Client: The target is an HTH merR-type domain-containing protein from Bacilli.

Target sequence: MEYGYFAQEVAKQLDINTNTLRRWSIELEKMEYIFERNERNQRIYYENDIDILKQMKEYLNQNWKLEEAATRSMENTEENAQKTDSVHEENEVQVTLRKRSEPDILMIQEKFSYMFEQQDKIVQQNQDIIKLLLQERSEKEDKDLQIQLLQEKLDKAIELLNEDRQEQQDNTKKTFIQRFFNRN

Starting minibinder: SYLMDYIAATMRAFLAEVKDQLSEDGLYEVGDFMVEKFRARYGLSEGQYEEAMRQKNEILEDLLQ

The two are predicted to dock like this:
């Protein structure tokens, strides 16, 4: 009797986390590898499955891509002969295996994509609002600069009037001018 | 980071809503799809991508207990 393992124990044996093991198992299934599953749809790993996963780990440690590691690991085991020898059932089985994507997965992925696109509209609206606020701030900064320049011009005009007063003064007209520009 | 908090909250809300509609493997596949969408949309760095994957796993472990 073969002893089967669940993913948690296999991941511990391989010194990887459970999510990594799941990704490797899914990649092997994309290559038409078949894991036994229990009534709760959990994968059951046997010694031959674990041996393939060990080889896959070795190839990945050598910087192979995930897809290449999966393909090579399957080619290096004697169980690959079992997959090639059911010609008539193999064609129907191969078509069935390639249809493993659940229709519910694709539908739910599309629901997420639709929600994601609706959030794009909100983000775009927020970016437009931020742009308008930055433009308003820039316009305020331009107005503040103009005020500062006008204040500098006024200060210069007062300074010139004070200099003109000191250089030459007609005492009879001094009071009129001084009233307009008496801002030291 | 605010972006990573937003990504985690969005994943948790969506995965919680659909958790009863899929097998465990199906939920992880949808989770991976979501992370790839976030990666493409926001141009996640390699570190941000790994963090998003970690958060997806934590969320699913919590939901599947």
């Amino acid at each position: 009797m073969e002893y089967g393992y669940f993913a948690q124990e296999v991941a511990k044996q391989l010194d990887i986390n459970t999510n990594t093991l799941r990704r490797w198992s899914i990649e092997l299934e994309k290559m038409e590898y078949i894991f036994e599953r229990n009534e709760r749809n959990q994968r059951i790993y046997y010694e031959n499955d674990i041996d393939i996963l060990k080889q896959m780990k070795e190839y990945l440690n050598q910087n192979w891509k995930l897809e290449e590691a999966a393909t090579r690991s399957m080619e290096n085991t004697e169980e690959n002969a079992q997959k090639t020898d059911s010609v008539h059932e193999e064609n129907e089985v191969q078509v069935t295996l390639r249809k493993r994507s659940e229709p519910d997965i694709l539908m739910i992925q599309e629901k997420f994509s639709y929600m994601f696109e609706q959030q794009d509209k909100i983000v775009q609206q927020n970016q437009d609002i931020i742009k308008l606020l930055l433009q308003e701030r820039s316009e305020k900064e331009d107005k503040d600069l103009q005020i500062q320049l006008l204040q500098e011009k006024l200060d210069k005009a007062i300074e010139l009037l004070n200099e003109d007063r000191q250089e030459q003064q007609d005492n009879t007209k001094k009071t009129f001018i001084q009233r307009f520009f008496n801002r030291n | 980071s605010y972006l990573m908090d937003y990504i985690a909250a969005t994943m948790r809300a969506f995965l919680a809503e659909v958790k009863d509609q899929l097998s465990e493997d199906g939920l992880y596949e949808v989770g991976d799809f979501m992370v790839e969408k976030f990666r493409a949309r926001y141009g996640l760095s390699e570190g941000q991508y790994e963090e998003a994957m970690r958060q997806k796993n934590e969320i699913l472990e919590d939901l599947l207990q």

Consultant: Every structure, gain, loss and neutral effect described here is computed rather than measured.

Client: What happens with A8P+N57D in the binder?

Consultant: The pair is predicted to be beneficial and becomes the working design. In helix 3, N57 only grazes target N19, whereas D57 rests against it. Position 8, in helix 1, has no lasting target contact either way, but binder Y2 gains packing against target V123 and N126 and a hydrogen bond to the latter. Neither substitution can be credited alone.

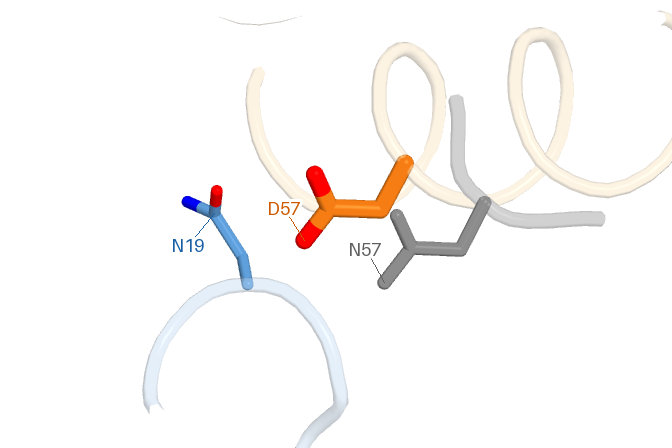
N57D beside target N19, with the old side chain gray, the new one orange and the target's residues blue. In every panel, a dashed line is a polar contact in that particular model; only those that persist from model to model count as bonds in the text.

Client: What about Q21I?

Consultant: It is predicted to bind more weakly and is dropped. Q21, in helix 1, lightly brushes target D104 and I108; isoleucine brushes only D104. A polar side chain may suit this edge near an acidic residue better, though such faint contacts explain little.

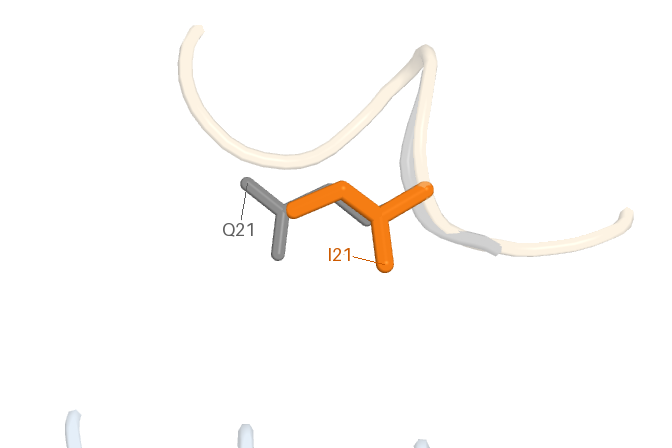
Q21I, with the old binder laid onto the new pose and no target residue close enough to draw.

Client: And F33H?

Consultant: This is predicted to be strongly deleterious, so F33 stays. From helix 2, the phenylalanine lies against target Q109 and F112, while the variant cannot be placed reliably on the target. Histidine's polar ring may fit this spot poorly, but there are no dependable new contacts to show why.

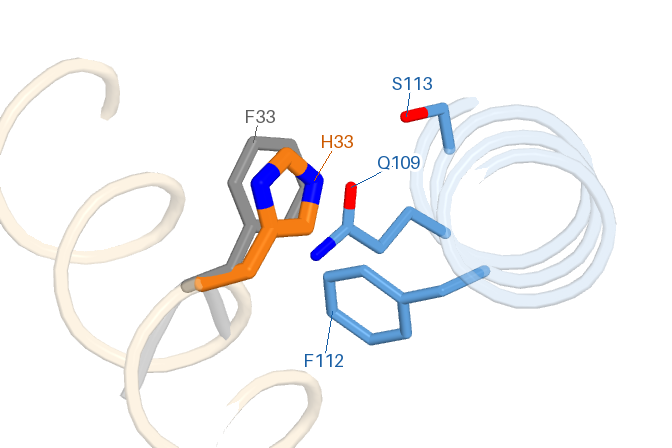
F33H with target Q109, F112 and S113.

Client: How does A52G fare?

Consultant: It is predicted to be neutral and is not carried forward. Neither alanine nor glycine at this helix 3 position makes steady contact with the target, which may be why the methyl group is dispensable.

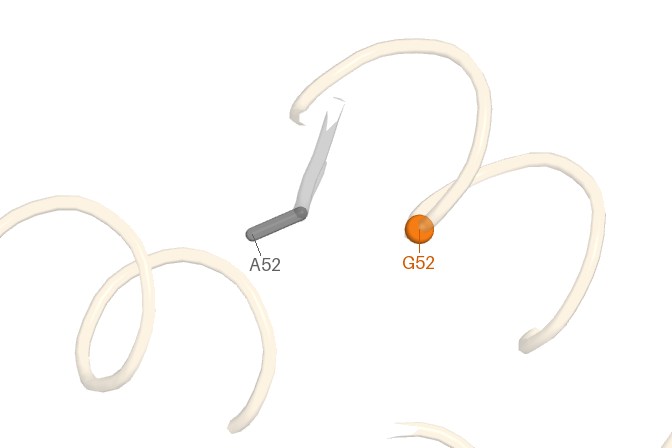
A52G, with no target residue close enough to draw.

Client: What does Y2G+Y28R do?

Consultant: The variant is predicted to bind far more weakly and is discarded. In the working design, Y2 in helix 1 meets target V123, N126 and I130, hydrogen-bonding to N126, and Y28 in helix 2 leans on target R22. The variant has no trustworthy bound arrangement. Glycine removes a packing surface, and arginine would bring positive charge toward R22; either could be responsible.

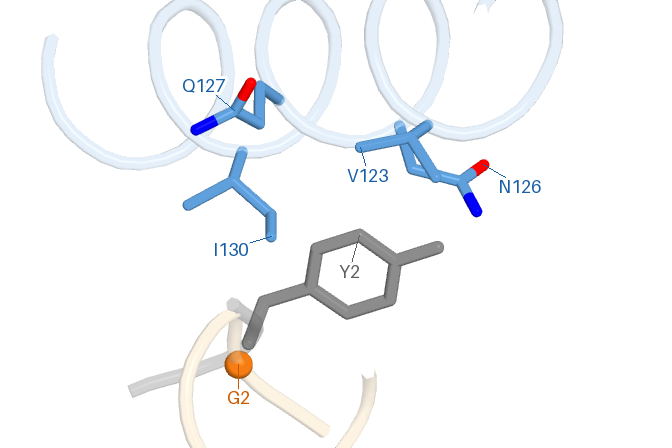
Y2G, with the variant laid onto the earlier design's pose, beside target V123, N126, Q127 and I130.

Client: And F33W+D57E?

Consultant: Together they are predicted to be neutral, and the working design stands. Tryptophan covers target Q109 and F112 as phenylalanine does. Glutamate stays against target N19 and adds a hydrogen bond to it, while binder K37 reaches target S113. These additions bring no net gain, although opposing effects could be cancelling.

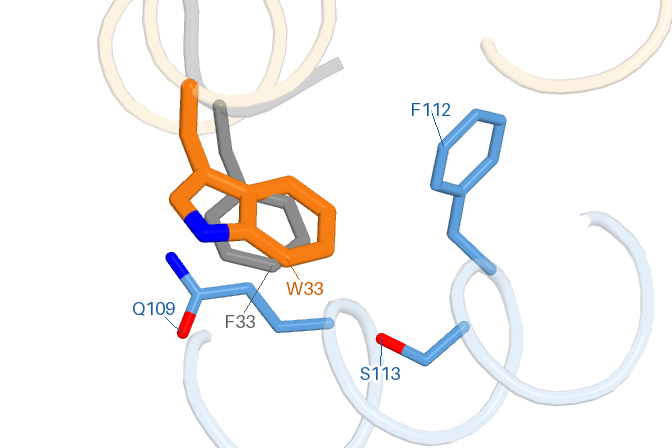
F33W with target Q109, F112 and S113.

Client: What comes of Y6F+S23R?

Consultant: The pair is predicted to be deleterious and is set aside. Y6, in helix 1, hydrogen-bonds to target Q119 and touches V123; lacking the hydroxyl, phenylalanine simply rests on Q119. In the binder's loop, arginine turns serine's glancing contact with target N41 into packing. Binder Y2 also leaves target V123, N126 and I130, so a loosened helix 1 may be the cost.

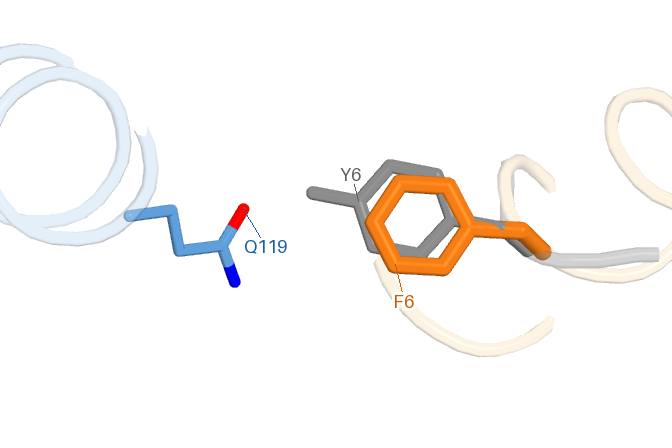
Y6F near target Q119, with the old binder laid onto the new pose.

Client: What about K56L?

Consultant: It is predicted to bind far more tightly and joins A8P+N57D in the working design. This helix 3 position hardly engages the target: lysine skims N19, and leucine skims R23. The gains lie elsewhere, as binder D25 forms a salt bridge with target R22, binder Y28 hydrogen-bonds to target N19, and binder Q21 settles against target I108. K56 sits near target R22 in the starting design, so removing its positive charge plausibly eases the approach to this arginine-rich patch.

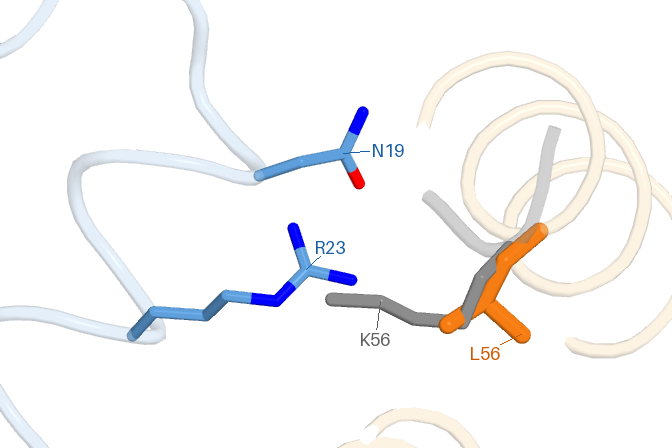
K56L with target N19 and R23.

Client: How does R41N compare?

Consultant: Its predicted effect is neutral, so R41 stays. From helix 2, the arginine lies against target F116 and D120 and forms a salt bridge with D120. Asparagine keeps the F116 contact and hydrogen-bonds to D120, suggesting that an uncharged polar partner can suffice.

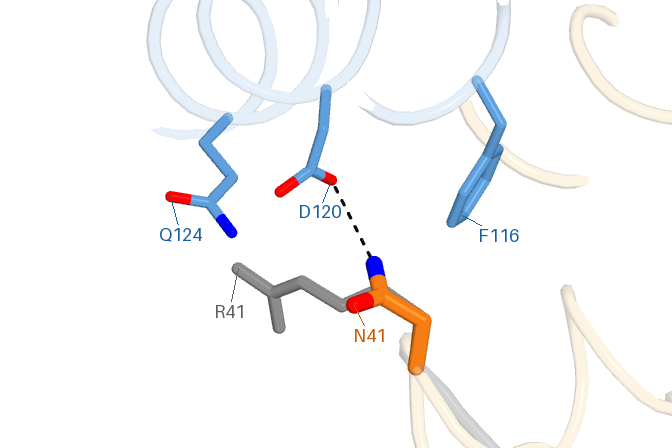
R41N with target F116, D120 and Q124.

Client: And D25N+Y28R?

Consultant: This variant is predicted to be strongly deleterious and is not kept. In helix 2, D25 forms salt bridges with target R22, R37 and R43, while Y28 lies along target N19, R22 and R23 and hydrogen-bonds to N19. Neither replacement holds a steady contact, and binder E24 and E29 lose their salt bridges to target R22 and K30, respectively. Removing an acid and adding a base probably spoils the charge match, though their shares cannot be separated.

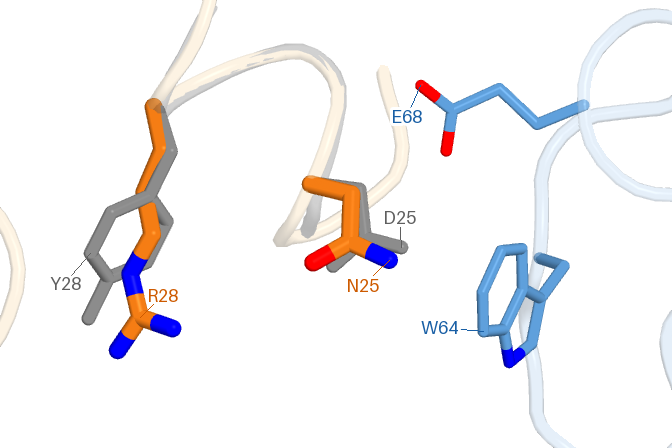
D25N+Y28R, with the old binder laid onto the new pose and target W64 and E68 drawn.

Client: What does D57E do by itself?

Consultant: It is predicted to bind far more weakly, so D57 stays. Aspartate now touches target N19 and forms a salt bridge with target R23. Glutamate trades that bridge for hydrogen bonds to target T18 and the N19 backbone, and the Q21, D25 and Y28 contacts that the binder gained with K56L disappear. The longer side chain may disturb that particular arrangement. D57E is part of a neutral pair with F33W when K56 is present, so its cost seems to depend on context.

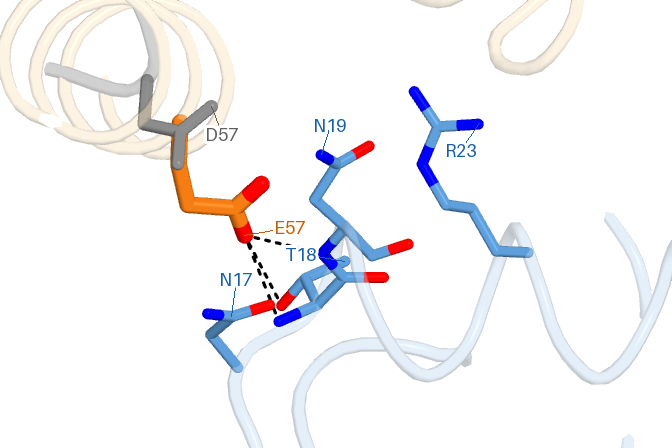
D57E with target N17, T18, N19 and R23.

Client: What about F14V+Y42T?

Consultant: The pair is predicted to be deleterious and is dropped. F14, in helix 1, nestles among target I108, K111, F112 and M115; valine reaches only F112. Y42, in helix 2, meets target F116 and V123 and hydrogen-bonds to D120; threonine keeps none of this. Binder Y2 also loses target V123 and N126. The smaller side chains probably cover this largely hydrophobic face less well, despite new contacts from binder K37 to target S113 and F116.

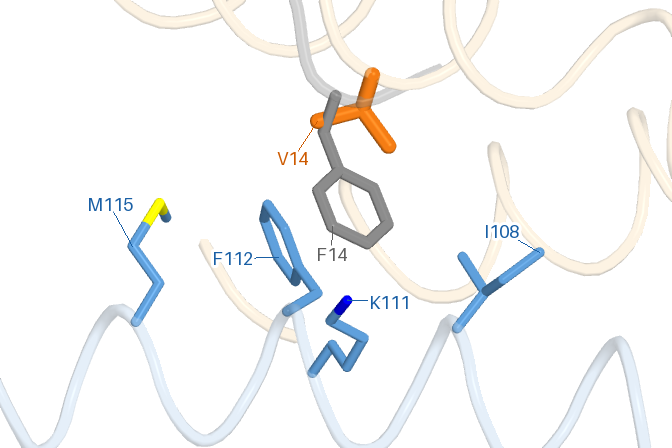
F14V with target I108, K111, F112 and M115.

Client: How does Y6N+D32E fare?

Consultant: Much weaker binding is predicted, and the working design is unchanged. Asparagine loses Y6's hydrogen bond to target Q119 and its contact with V123. In helix 2, glutamate loses D32's packing and salt bridge with target R23, despite having the same charge. Binder Y2 again parts from target V123 and N126. Side-chain reach may matter at both sites, but neither is isolated here.

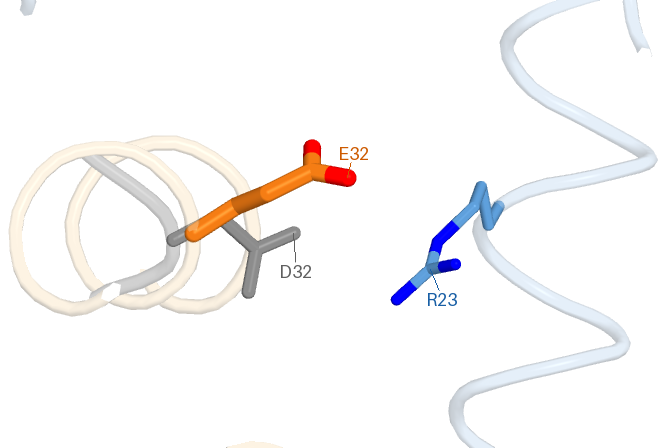
D32E with target R23.

Client: And R41H+L60Y?

Consultant: They are predicted to be strongly deleterious and are not adopted. Histidine stays against target F116 and D120, with a hydrogen bond replacing the salt bridge. In helix 3, L60 grazes target R23, while tyrosine finds no stable contact. Binder Q21, L22 and D25 lose contacts with target I108, D104 and R22, respectively, although binder S23 and K37 gain others. Since R41N is neutral, losing the D120 salt bridge alone is an unlikely explanation.

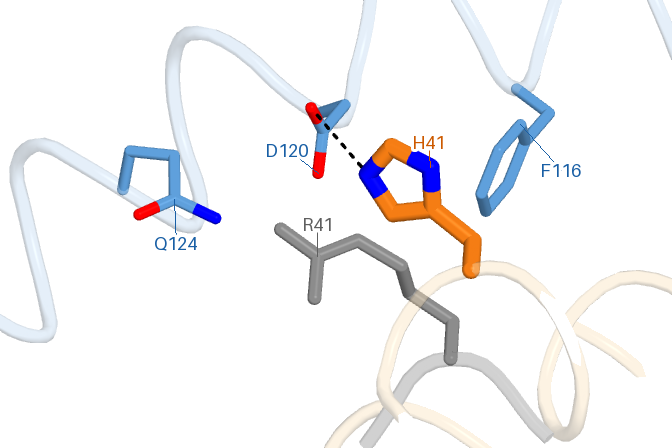
R41H with target F116, D120 and Q124.

Client: What happens with D57P?

Consultant: It is predicted to bind far more weakly and is discarded. Proline still touches target N19 but cannot form the salt bridge to R23. Binder E24 loses its bridge to target R22, and binder Y2 loses target Q127 and I130. As with D57E alone, the missing R23 bridge may matter, and proline may also distort helix 3.

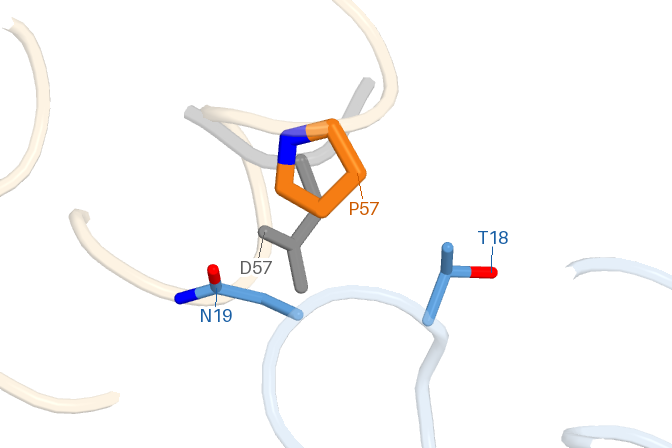
D57P near target T18 and N19, with the old binder laid onto the new pose.

Client: What about T10Q+F38Y?

Consultant: The combination is predicted to be neutral and is not retained. In helix 1, T10 skims target F112, M115 and Q119, and glutamine skims just Q119. In helix 2, tyrosine preserves F38's packing against target F112 and F116, so either ring appears to serve. Elsewhere, binder R41 gains a salt bridge to target E117 and binder K37 adds packing, while binder M53 loses target R23.

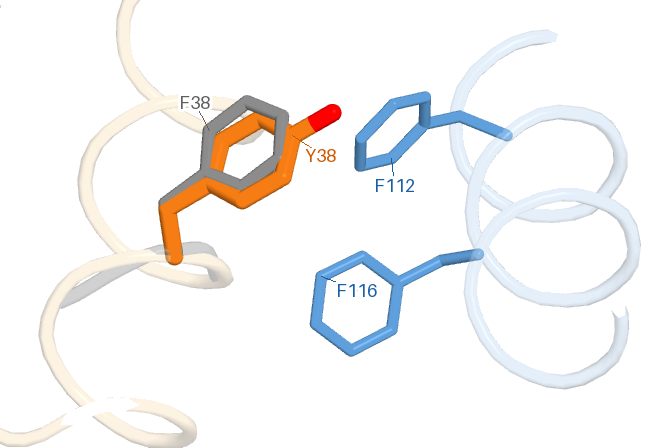
F38Y with target F112 and F116.

Client: And F33T?

Consultant: It is predicted to be neutral, so F33 remains. Threonine gives up target F112 but stays against Q109 and hydrogen-bonds to it, while binder K37 gains a hydrogen bond to target S113. These bonds may offset the lost ring. Polarity alone therefore cannot explain the F33H result.

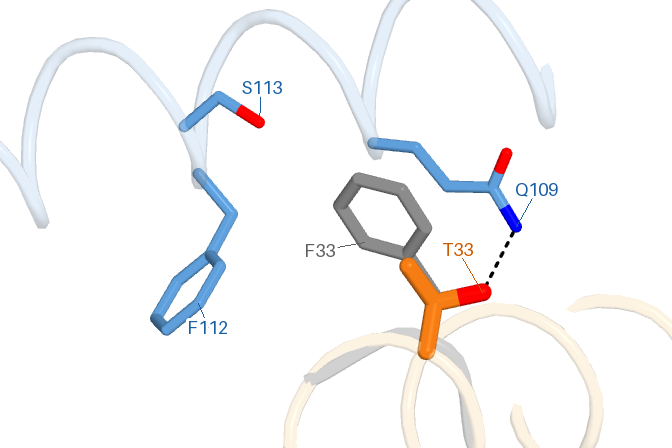
F33T with target Q109, F112 and S113.

Client: Which design comes out best overall?

Consultant: The one carrying A8P+K56L+N57D, which is predicted to bind far more tightly than the start, with a confidently modelled interface.

Its sequence: SYLMDYIPATMRAFLAEVKDQLSEDGLYEVGDFMVEKFRARYGLSEGQYEEAMRQLDEILEDLLQ

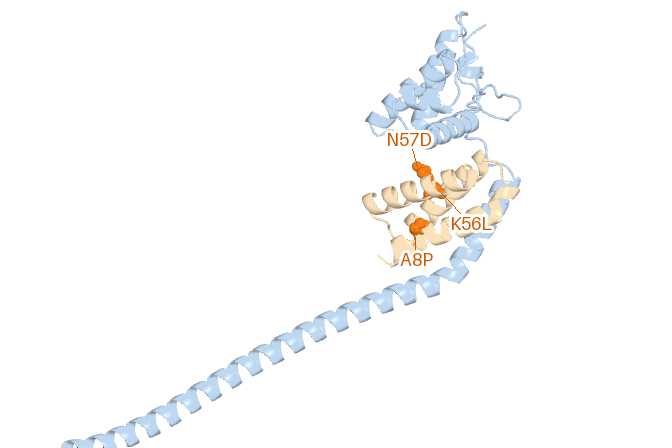
The whole final complex, with the target pale blue, the binder pale orange and side chains that differ from the start as orange spheres.

Client: What does this target want from a binder?

Consultant: The predictions favor large nonpolar side chains along the target's helical face from I105 to I130. Binder F14, V18, L22, V30, M34 and F38 cover the stretch around target I108, F112 and F116. Binder Y2, Y6 and Y42 combine packing with hydrogen bonds to target N126, Q119 and D120, respectively. There is latitude at binder position 33 for threonine, and at 41 for asparagine.

Opposite the target's basic patch of R22, R23, K30, R37 and R43, they favor acids at binder positions 24, 25, 29, 32 and 57, with aspartate in particular at 57 once leucine replaces lysine at 56. Binder Y28 adds packing there and a hydrogen bond to target N19.

They disfavor positive charge facing that patch, histidine at binder position 33 and proline at 57. Shrinking the aromatics at 2, 6, 14 and 42 or altering D25 and D32 also looks costly, though that evidence comes only from paired substitutions.